Side-chain swaps in an antibody Fv against a four helix bundle protein

The target is a four helix bundle protein from Acidobacteriota: MASSYDDLRAWKQAMDLALAIYRNTRGFPKEELYGLTAQLRRAAVSVPSNIAEGKGRSSDKDFVLFLHHARGSLLELQTQLAIPTDLHYLTMPQAAQLLEQAEILAKTLNALINALKNPMAA

The starting Fv has a heavy chain (HC) and a light chain (LC), each numbered sequentially: VH: EVQLVQSGAEVKKPGASVKVSCKASGYSFTSGYMHWVRQAPGQGLEWIGGILPLYGKTFYRRKFQGRVTMTADTSTSTVYMELSSLRSEDTAVYYCARFYYVNPETQYWGQGTLVTVSS VL: DVQVTQSPSSLSASVGDRVTITCRSSESLLYYDGINKLSWYLHKPGKAPQLLIYEASNRLSGVPDRFSGSGSGTDFTLTISSLQPEDFATYYCQQLLSDPLTFGQGTKVEIK

In silico complex, binder last:
């Protein structure tokens, strides 16, 4: 398996974040199941999905396009986390952990995008 | 590397206010929580509260609610803590800190700021 | 609020001694992922607190092997297997499970 270390790492980090979102939204009120819970889970799942889709494309240019989509979904998730925090569905430490996971992934995605755009420098 | 650099020592009279700054570098300032912790002479560490600069969300310990205000300036990567209606009991070293939640190497503390409240 | 209580409040010890400090939490600190949200710090006057142990039992990189943490749920222990001159300090536990992020009252380790 000759995958780049960075693209495997990005995908694993994205999967871990998506699982953490599922785990941390299990206790949300039932009225949120098709509202905030579904929104957060959709955004979280979109990140690893875009990484995997881009990796399956035939060119690095297409891969970079999907990595930008993944980064967009990650920002969407980070923004949406403000709401459950204000509503006390998440404690501050729970939100902080999810945001730190997102920050780590954002750095990994940016590094991967830069490496694909400038392969001789990588 | 992360660095947290705080403003210098302050001497204040009872009833005044103090504003301590904490300038961050080397990490994602807007998406990470910044905390404030103090230690009065002969006392332990006491968490005051924190701020998430991304959307300005603050969390204050109940004891400080109404006297403390935390703000962030994203253009300078600086967090401020203002404590009003100062009392002699507020004499302490005030630290800013980033606590880790995933990667322990992201835990950092500022050097501390001595605030002295005396007549 | 989650409260954490340390014992003892202070102790006197000699270089080479084994030192044990306990931290008891009012609620379980065991999170859903099986991780205890408890940290141990070393604090010396004039210096910022220094993280030693994270997640109850993991040493931070660069922390000497003589420091170890153990325990789960509500009862935790910091052990220094052979006290060195630089280890005379105040030690704190802190819970990171829920706000407010409370510290123990501290344990001062003094030279005998």
């Amino acid at each position: 398996m000759a995958s780049s270390y960075d693209d495997l790492r990005a995908w694993k980090q994205a999967m871990d974040l998506a699982l953490a979102i599922y785990r941390n939204t299990r206790g949300f009120p039932k009225e949120e199941l098709y509202g905030l819970t579904a929104q957060l889970r959709r955004a979280a799942v979109s990140v690893p999905s875009n990484i995997a889709e881009g990796k399956g494309r035939s060119s690095d240019k297409d891969f970079v396009l999907f990595l930008h989509h993944a980064r967009g979904s990650l920002l969407e998730l980070q923004t949406q986390l403000a709401i459950p925090t204000d509503l006390h569905y998440l404690t501050m430490p729970q939100a902080a952990q999810l945001l730190e996971q997102a920050e780590i992934l954002a750095k990994t995605l940016n590094a991967l995008i830069n490496a694909l755009k400038n392969p001789m420098a990588a | 590397e992360v660095q947290l650099v705080q403003s210098g020592a302050e001497v204040k009279k009872p009833g005044a206010s103090v504003k301590v700054s904490c300038k961050a570098s080397g990490y994602s300032f807007t998406s990470g929580y910044m905390h404030w912790v103090r230690q009065a002479p002969g006392q332990g560490l006491e968490w005051i509260g924190g701020i998430l600069p991304l959307y300005g969300k603050t969390f204050y310990r109940r004891k400080f609610q109404g006297r403390v205000t935390m703000t962030a300036d994203t253009s300078t990567s600086t967090v401020y803590m203002e404590l009003s209606s100062l009392r002699s009991e507020d004499t302490a070293v005030y630290y800013c800190a980033r606590f880790y939640y995933v990667n322990p190497e992201t835990q950092y503390w500022g050097q501390g700021t001595l605030v002295t409240v005396s007549s | 609020d989650v409260q954490v209580t340390q014992s003892p409040s202070s102790l006197s010890a000699s270089v080479g001694d084994r030192v044990t400090i306990t931290c008891r939490s009012s609620e379980s600190l065991l999170y859903y992922d099986g991780i205890n949200k408890l940290s141990w710090y070393l604090h010396k006057p004039g210096k910022a607190p220094q993280l030693l142990i994270y997640e109850a039992s993991n040493r931070l990189s660069g922390v000497p092997d003589r420091f170890s943490g153990s325990g789960s749920g509500t009862d935790f222990t910091l052990t220094i297997s052979s006290l060195q001159p630089e280890d005379f300090a105040t030690y704190y536990c802190q819970q990171l499970l829920s706000d407010p992020l409370t510290f123990g009252q501290g344990t001062k380790v003094e030279i005998k």

Every structure and binding outcome described here is a computational prediction rather than a measurement.

The first design swaps LC Asp99 to Phe, and the predicted effect is strongly negative. In CDR-L3, the aspartate lies against target Met92 and hydrogen bonds to its backbone. With phenylalanine, the Fv cannot be placed reliably on the target. A bulky ring unable to accept that bond probably removes an anchor. The starting Fv remains the incumbent.

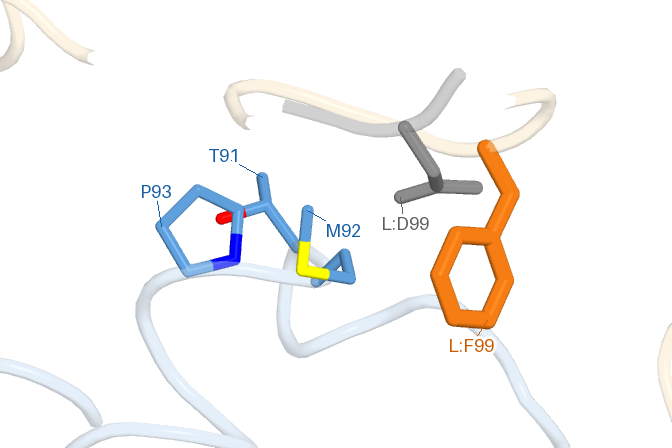
LC Asp99 to Phe beside target Thr91, Met92 and Pro93, with the old side chain gray, the new one orange and target residues blue. Here and below, any dashes link polar atoms that lie close in one sampled model; only those that persist from model to model count as bonds in the text.

Swapping HC Leu54 to Met and HC Tyr101 to Val is predicted to be neutral. The methionine, in CDR-H2, only grazes target Leu99. The valine, in CDR-H3, still meets target Ala96, Gln97 and Glu100, but lacks the tyrosine's contact with Pro93 and its backbone hydrogen bond to Glu100. New contacts from HC Tyr55 may compensate. Neither swap is kept.

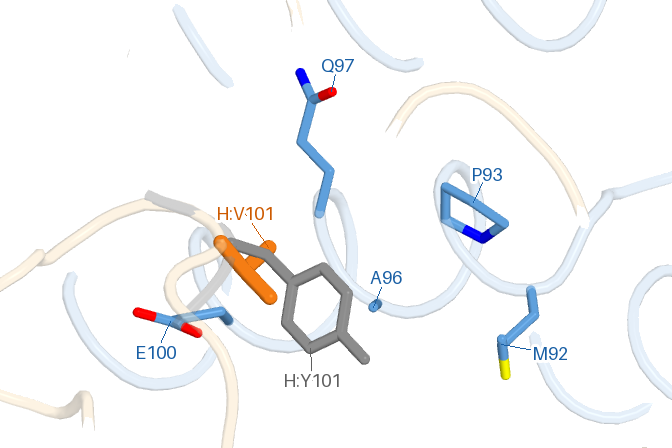
HC Tyr101 to Val near target Pro93, Ala96, Gln97 and Glu100.

HC Tyr101 to His with LC Ser98 to Trp leaves predicted affinity about the same, so the incumbent stands. Histidine covers target Pro93, Ala96 and Gln97 as tyrosine does, although CDR-H3 loses backbone hydrogen bonding to target Glu100. The tryptophan, despite its size, only skims target Thr91 and Pro93.

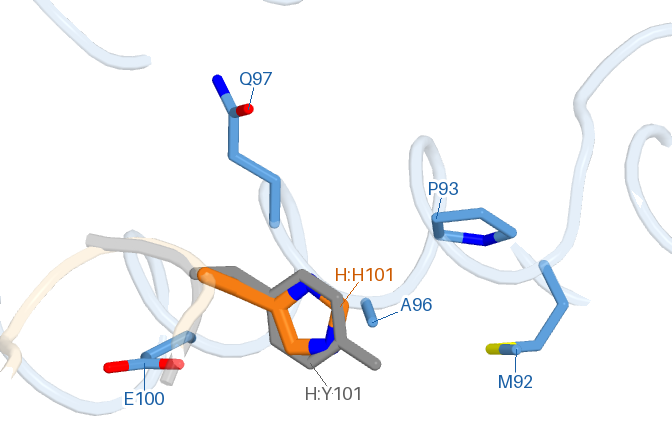
HC Tyr101 to His near target Pro93, Ala96, Gln97 and Glu100.

HC Tyr27 to Lys is computed to be neutral and is set aside. Neither residue makes lasting contact with the target from this CDR-H1 position, which may explain why a charge can replace a ring.

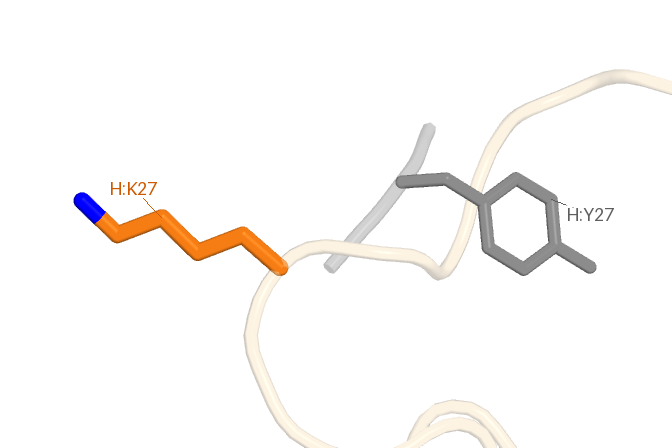
HC Tyr27 to Lys, with the old binder overlaid on the new pose and no target residue near enough to draw.

The next design pairs HC Tyr55 to Pro with LC Leu97 to Lys and is an equivalent predicted binder. Proline gives up the CDR-H2 tyrosine's packing against target Ala82, suggesting that this contact alone is worth little. The lysine, like the leucine, stays at the fringe of target Thr91 and Pro93. Both swaps are dropped.

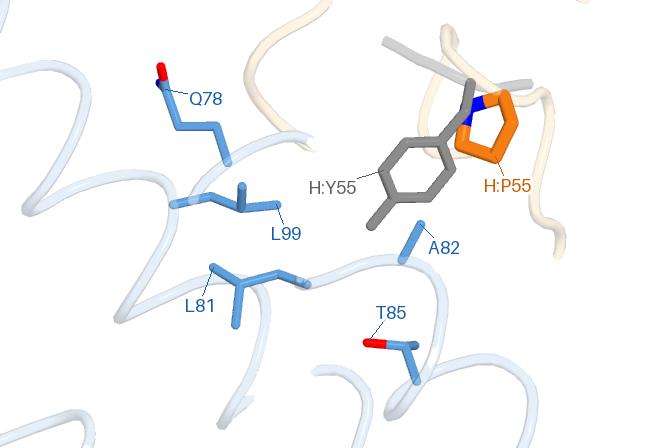
HC Tyr55 to Pro with target Gln78, Leu81, Ala82, Thr85 and Leu99.

HC Tyr55 to Phe with LC Ser98 to His is also predicted to be neutral. Phenylalanine touches target Gln78 and Thr79 as well as Ala82, while histidine, like serine, merely brushes target Pro93. The wider contact brings no evident gain, and the incumbent is unchanged.

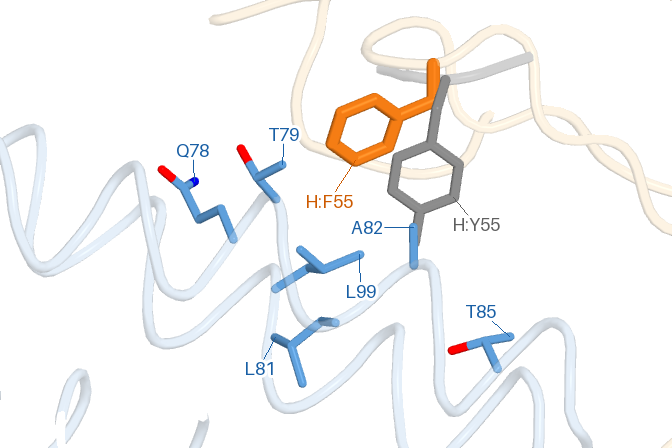
HC Tyr55 to Phe near target Gln78, Thr79 and Ala82.

HC Tyr100 to Ser is expected to enhance affinity. The large CDR-H3 tyrosine hardly engages target Glu100, whereas serine hydrogen bonds to it. The shorter side chain probably puts its hydroxyl where the carboxylate can accept a bond, outweighing losses that include the backbone bond from HC Asn103 to the same glutamate. This design becomes the incumbent.

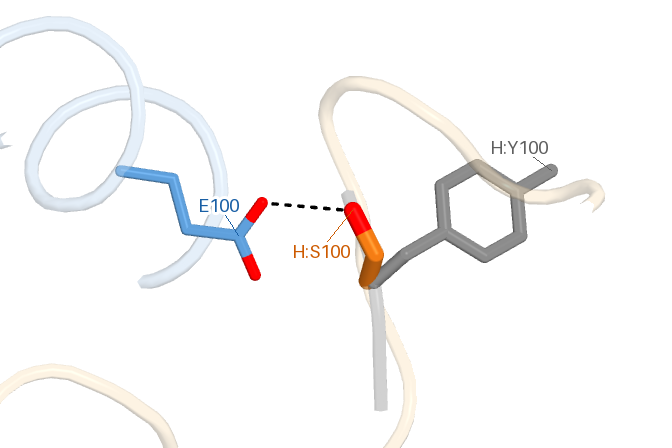
HC Tyr100 to Ser beside target Glu100.

HC Ser28 to Asp has little predicted effect and is not retained. The CDR-H1 serine sits just within reach of target Glu103 and Lys107, and aspartate brings a negative charge close to that glutamate. The nearby lysine may soften the repulsion.

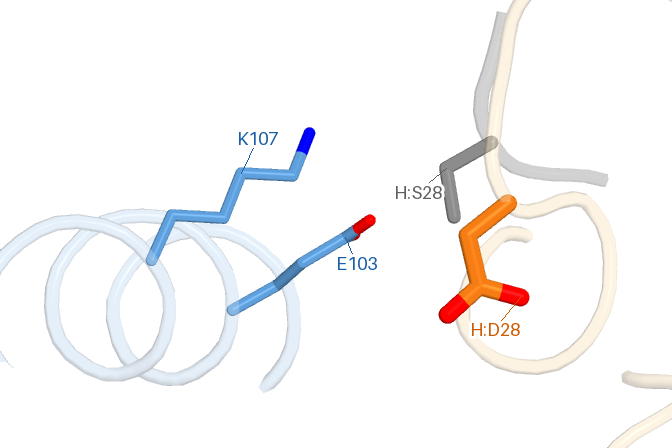
HC Ser28 to Asp beside target Glu103 and Lys107.

HC Phe59 to Trp is computed to be neutral, leaving the incumbent in place. The larger CDR-H2 ring preserves packing against target Thr85 and Met92 and extends to Ala95. Extra aromatic surface alone seems to offer little here.

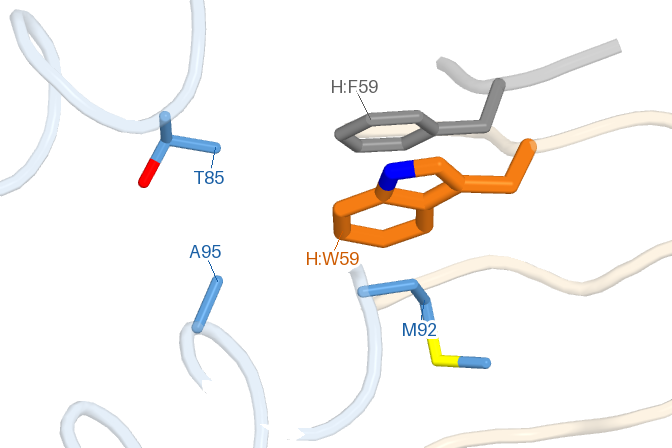
HC Phe59 to Trp near target Thr85, Met92 and Ala95.

Together, HC Ser28 to Thr and HC Gly32 to Tyr give a better predicted binder. Where serine makes only glancing contact, threonine rests against target Glu103 and hydrogen bonds to it and to Lys107. The tyrosine lies against target Glu100, where glycine has no stable contact. CDR-H1 thus engages this charged stretch of helix more fully, though the gain cannot be assigned to either swap alone. Both are carried forward.

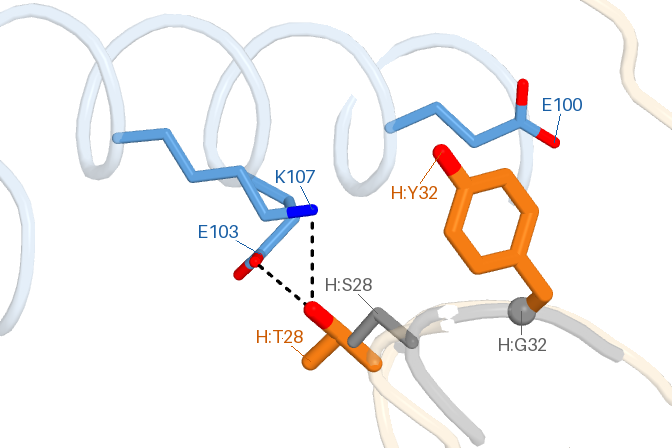
HC Ser28 to Thr and HC Gly32 to Tyr with target Glu100, Glu103 and Lys107.

Combining HC Phe59 to Trp with HC Val102 to Phe is predicted to be neutral. Tryptophan again meets target Thr85 and Met92. Phenylalanine retains the valine's packing against target Gln97, Gln101 and Ile104, along with the hydrogen bond to Glu100, which comes from the binder's backbone and so can survive a change of side chain. Neither swap is adopted.

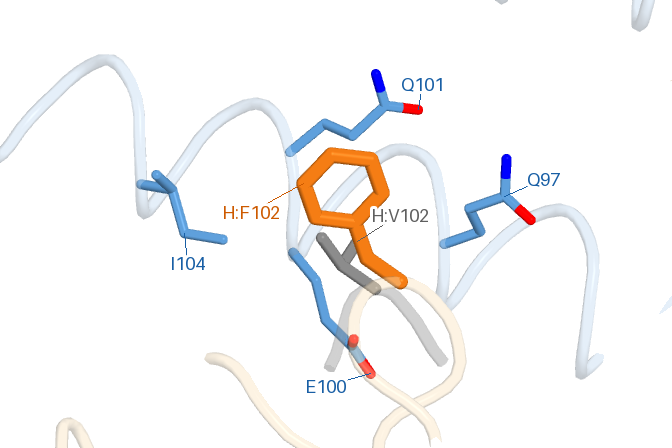
HC Val102 to Phe near target Gln97, Glu100, Gln101 and Ile104.

LC Tyr32 to Asn leaves expected affinity essentially unchanged, and the incumbent holds. Either CDR-L1 residue lies against target Arg23 and hydrogen bonds to Asn24, so a small amide can apparently do the work of the phenol.

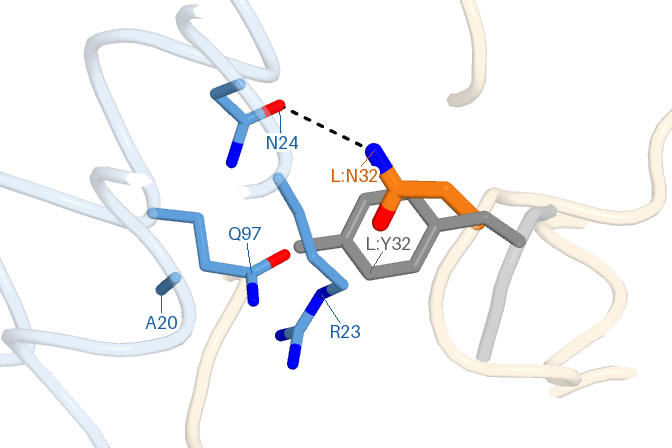
LC Tyr32 to Asn beside target Arg23 and Asn24.

HC Phe59 to Tyr is computed to be favorable and enters the incumbent. The ring stays on target Met92 but loses its packing against Thr85. Along the same loop, HC Leu54 now meets target Gln78, and HC Tyr55 reaches target Leu81 and hydrogen bonds to the backbone of Ala82. The added hydroxyl has no evident bonding partner, so the benefit may come from a resettling of CDR-H2.

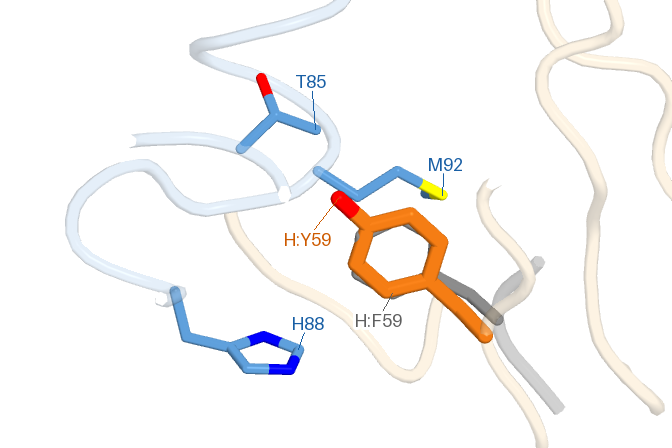
HC Phe59 to Tyr near target Thr85, His88 and Met92.

For HC Tyr33 to Gly with LC Tyr32 to Asn, the predicted effect is positive, and both are kept. Glycine surrenders the CDR-H1 ring's packing against target Met92 and Ala96, but HC Leu52 takes up those contacts and HC Leu54 reaches target Leu99. The asparagine hydrogen bonds to the backbone of target Arg23 in place of Asn24. Losses include the salt bridge from HC Lys57 to target Asp86. Since the LC swap alone is neutral on an earlier incumbent, removing the HC ring plausibly helps by making room for CDR-H2, but glycine is never tested alone.

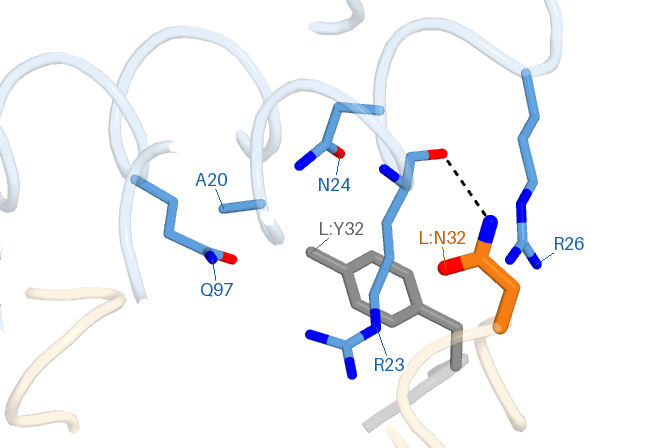
LC Tyr32 to Asn with target Arg23, Asn24 and Arg26.

HC Tyr55 to His is expected to reduce affinity and is rejected. Histidine keeps the hydrogen bond to the backbone of target Gln78 and the packing against Leu81, Ala82 and Leu99, but loses Thr85. HC Thr28 and HC Ser31 also lose their hydrogen bonds to target Glu103. The earlier tolerance of proline and phenylalanine suggests that context matters: the tyrosine now covers a broader, largely nonpolar patch, which a smaller, more polar ring may suit less well.

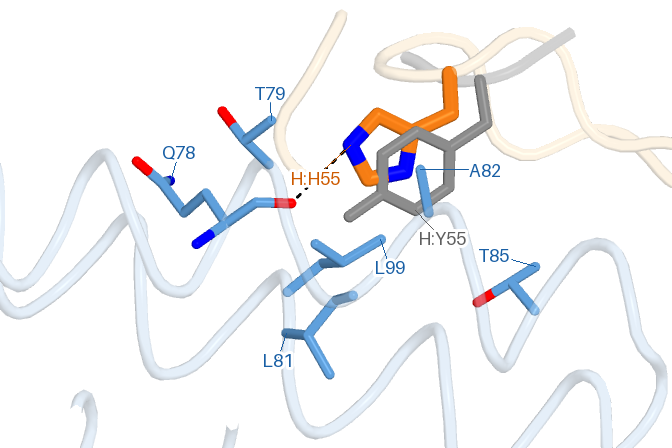
HC Tyr55 to His near target Gln78, Leu81, Ala82, Thr85 and Leu99.

The best design overall is a far better predicted binder than the start. It carries HC Ser28 to Thr, HC Gly32 to Tyr, HC Tyr33 to Gly, HC Phe59 to Tyr, HC Tyr100 to Ser and LC Tyr32 to Asn.

Its sequence is: VH: EVQLVQSGAEVKKPGASVKVSCKASGYTFTSYGMHWVRQAPGQGLEWIGGILPLYGKTYYRRKFQGRVTMTADTSTSTVYMELSSLRSEDTAVYYCARFSYVNPETQYWGQGTLVTVSS VL: DVQVTQSPSSLSASVGDRVTITCRSSESLLYNDGINKLSWYLHKPGKAPQLLIYEASNRLSGVPDRFSGSGSGTDFTLTISSLQPEDFATYYCQQLLSDPLTFGQGTKVEIK

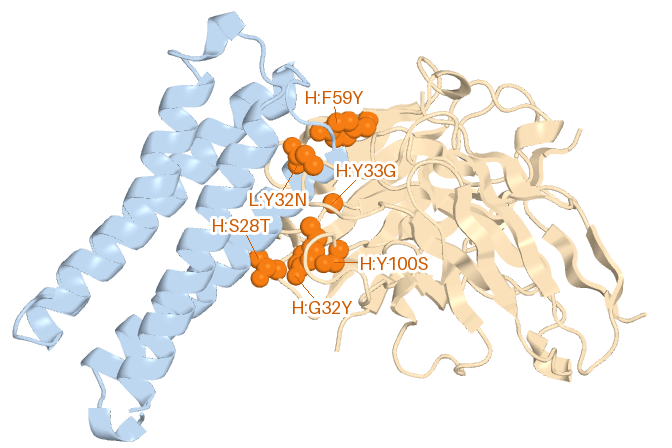
The final complex, with the target pale blue, the binder pale orange and side chains that differ from the start as orange spheres.

Against this target, the predictions favor hydrogen bond donors facing the exposed glutamates. Small hydroxyl side chains at HC 28 and HC 31 serve target Glu103, while target Glu100 takes HC Ser100 and the backbone of HC 101 and HC 102, with HC Tyr32 alongside. They also favor nonpolar cover for target Met92 and Ala96 from HC Leu52, with tyrosine at HC 59 and possibly a minimal residue at HC 33. HC Leu54 and HC Tyr55 together cover target Leu81, Ala82 and Leu99. On the light chain, LC Asp99 bonds to target His88 and the backbone of Met92, and polar side chains at LC 31 and LC 32 meet target Asn24 and Arg23.

The predictions argue against phenylalanine at LC 99, and against histidine at HC 55 once CDR-H2 is closely engaged. Designs that enlarge HC 102 or LC 98, or place tryptophan at HC 59, bring no computed advantage.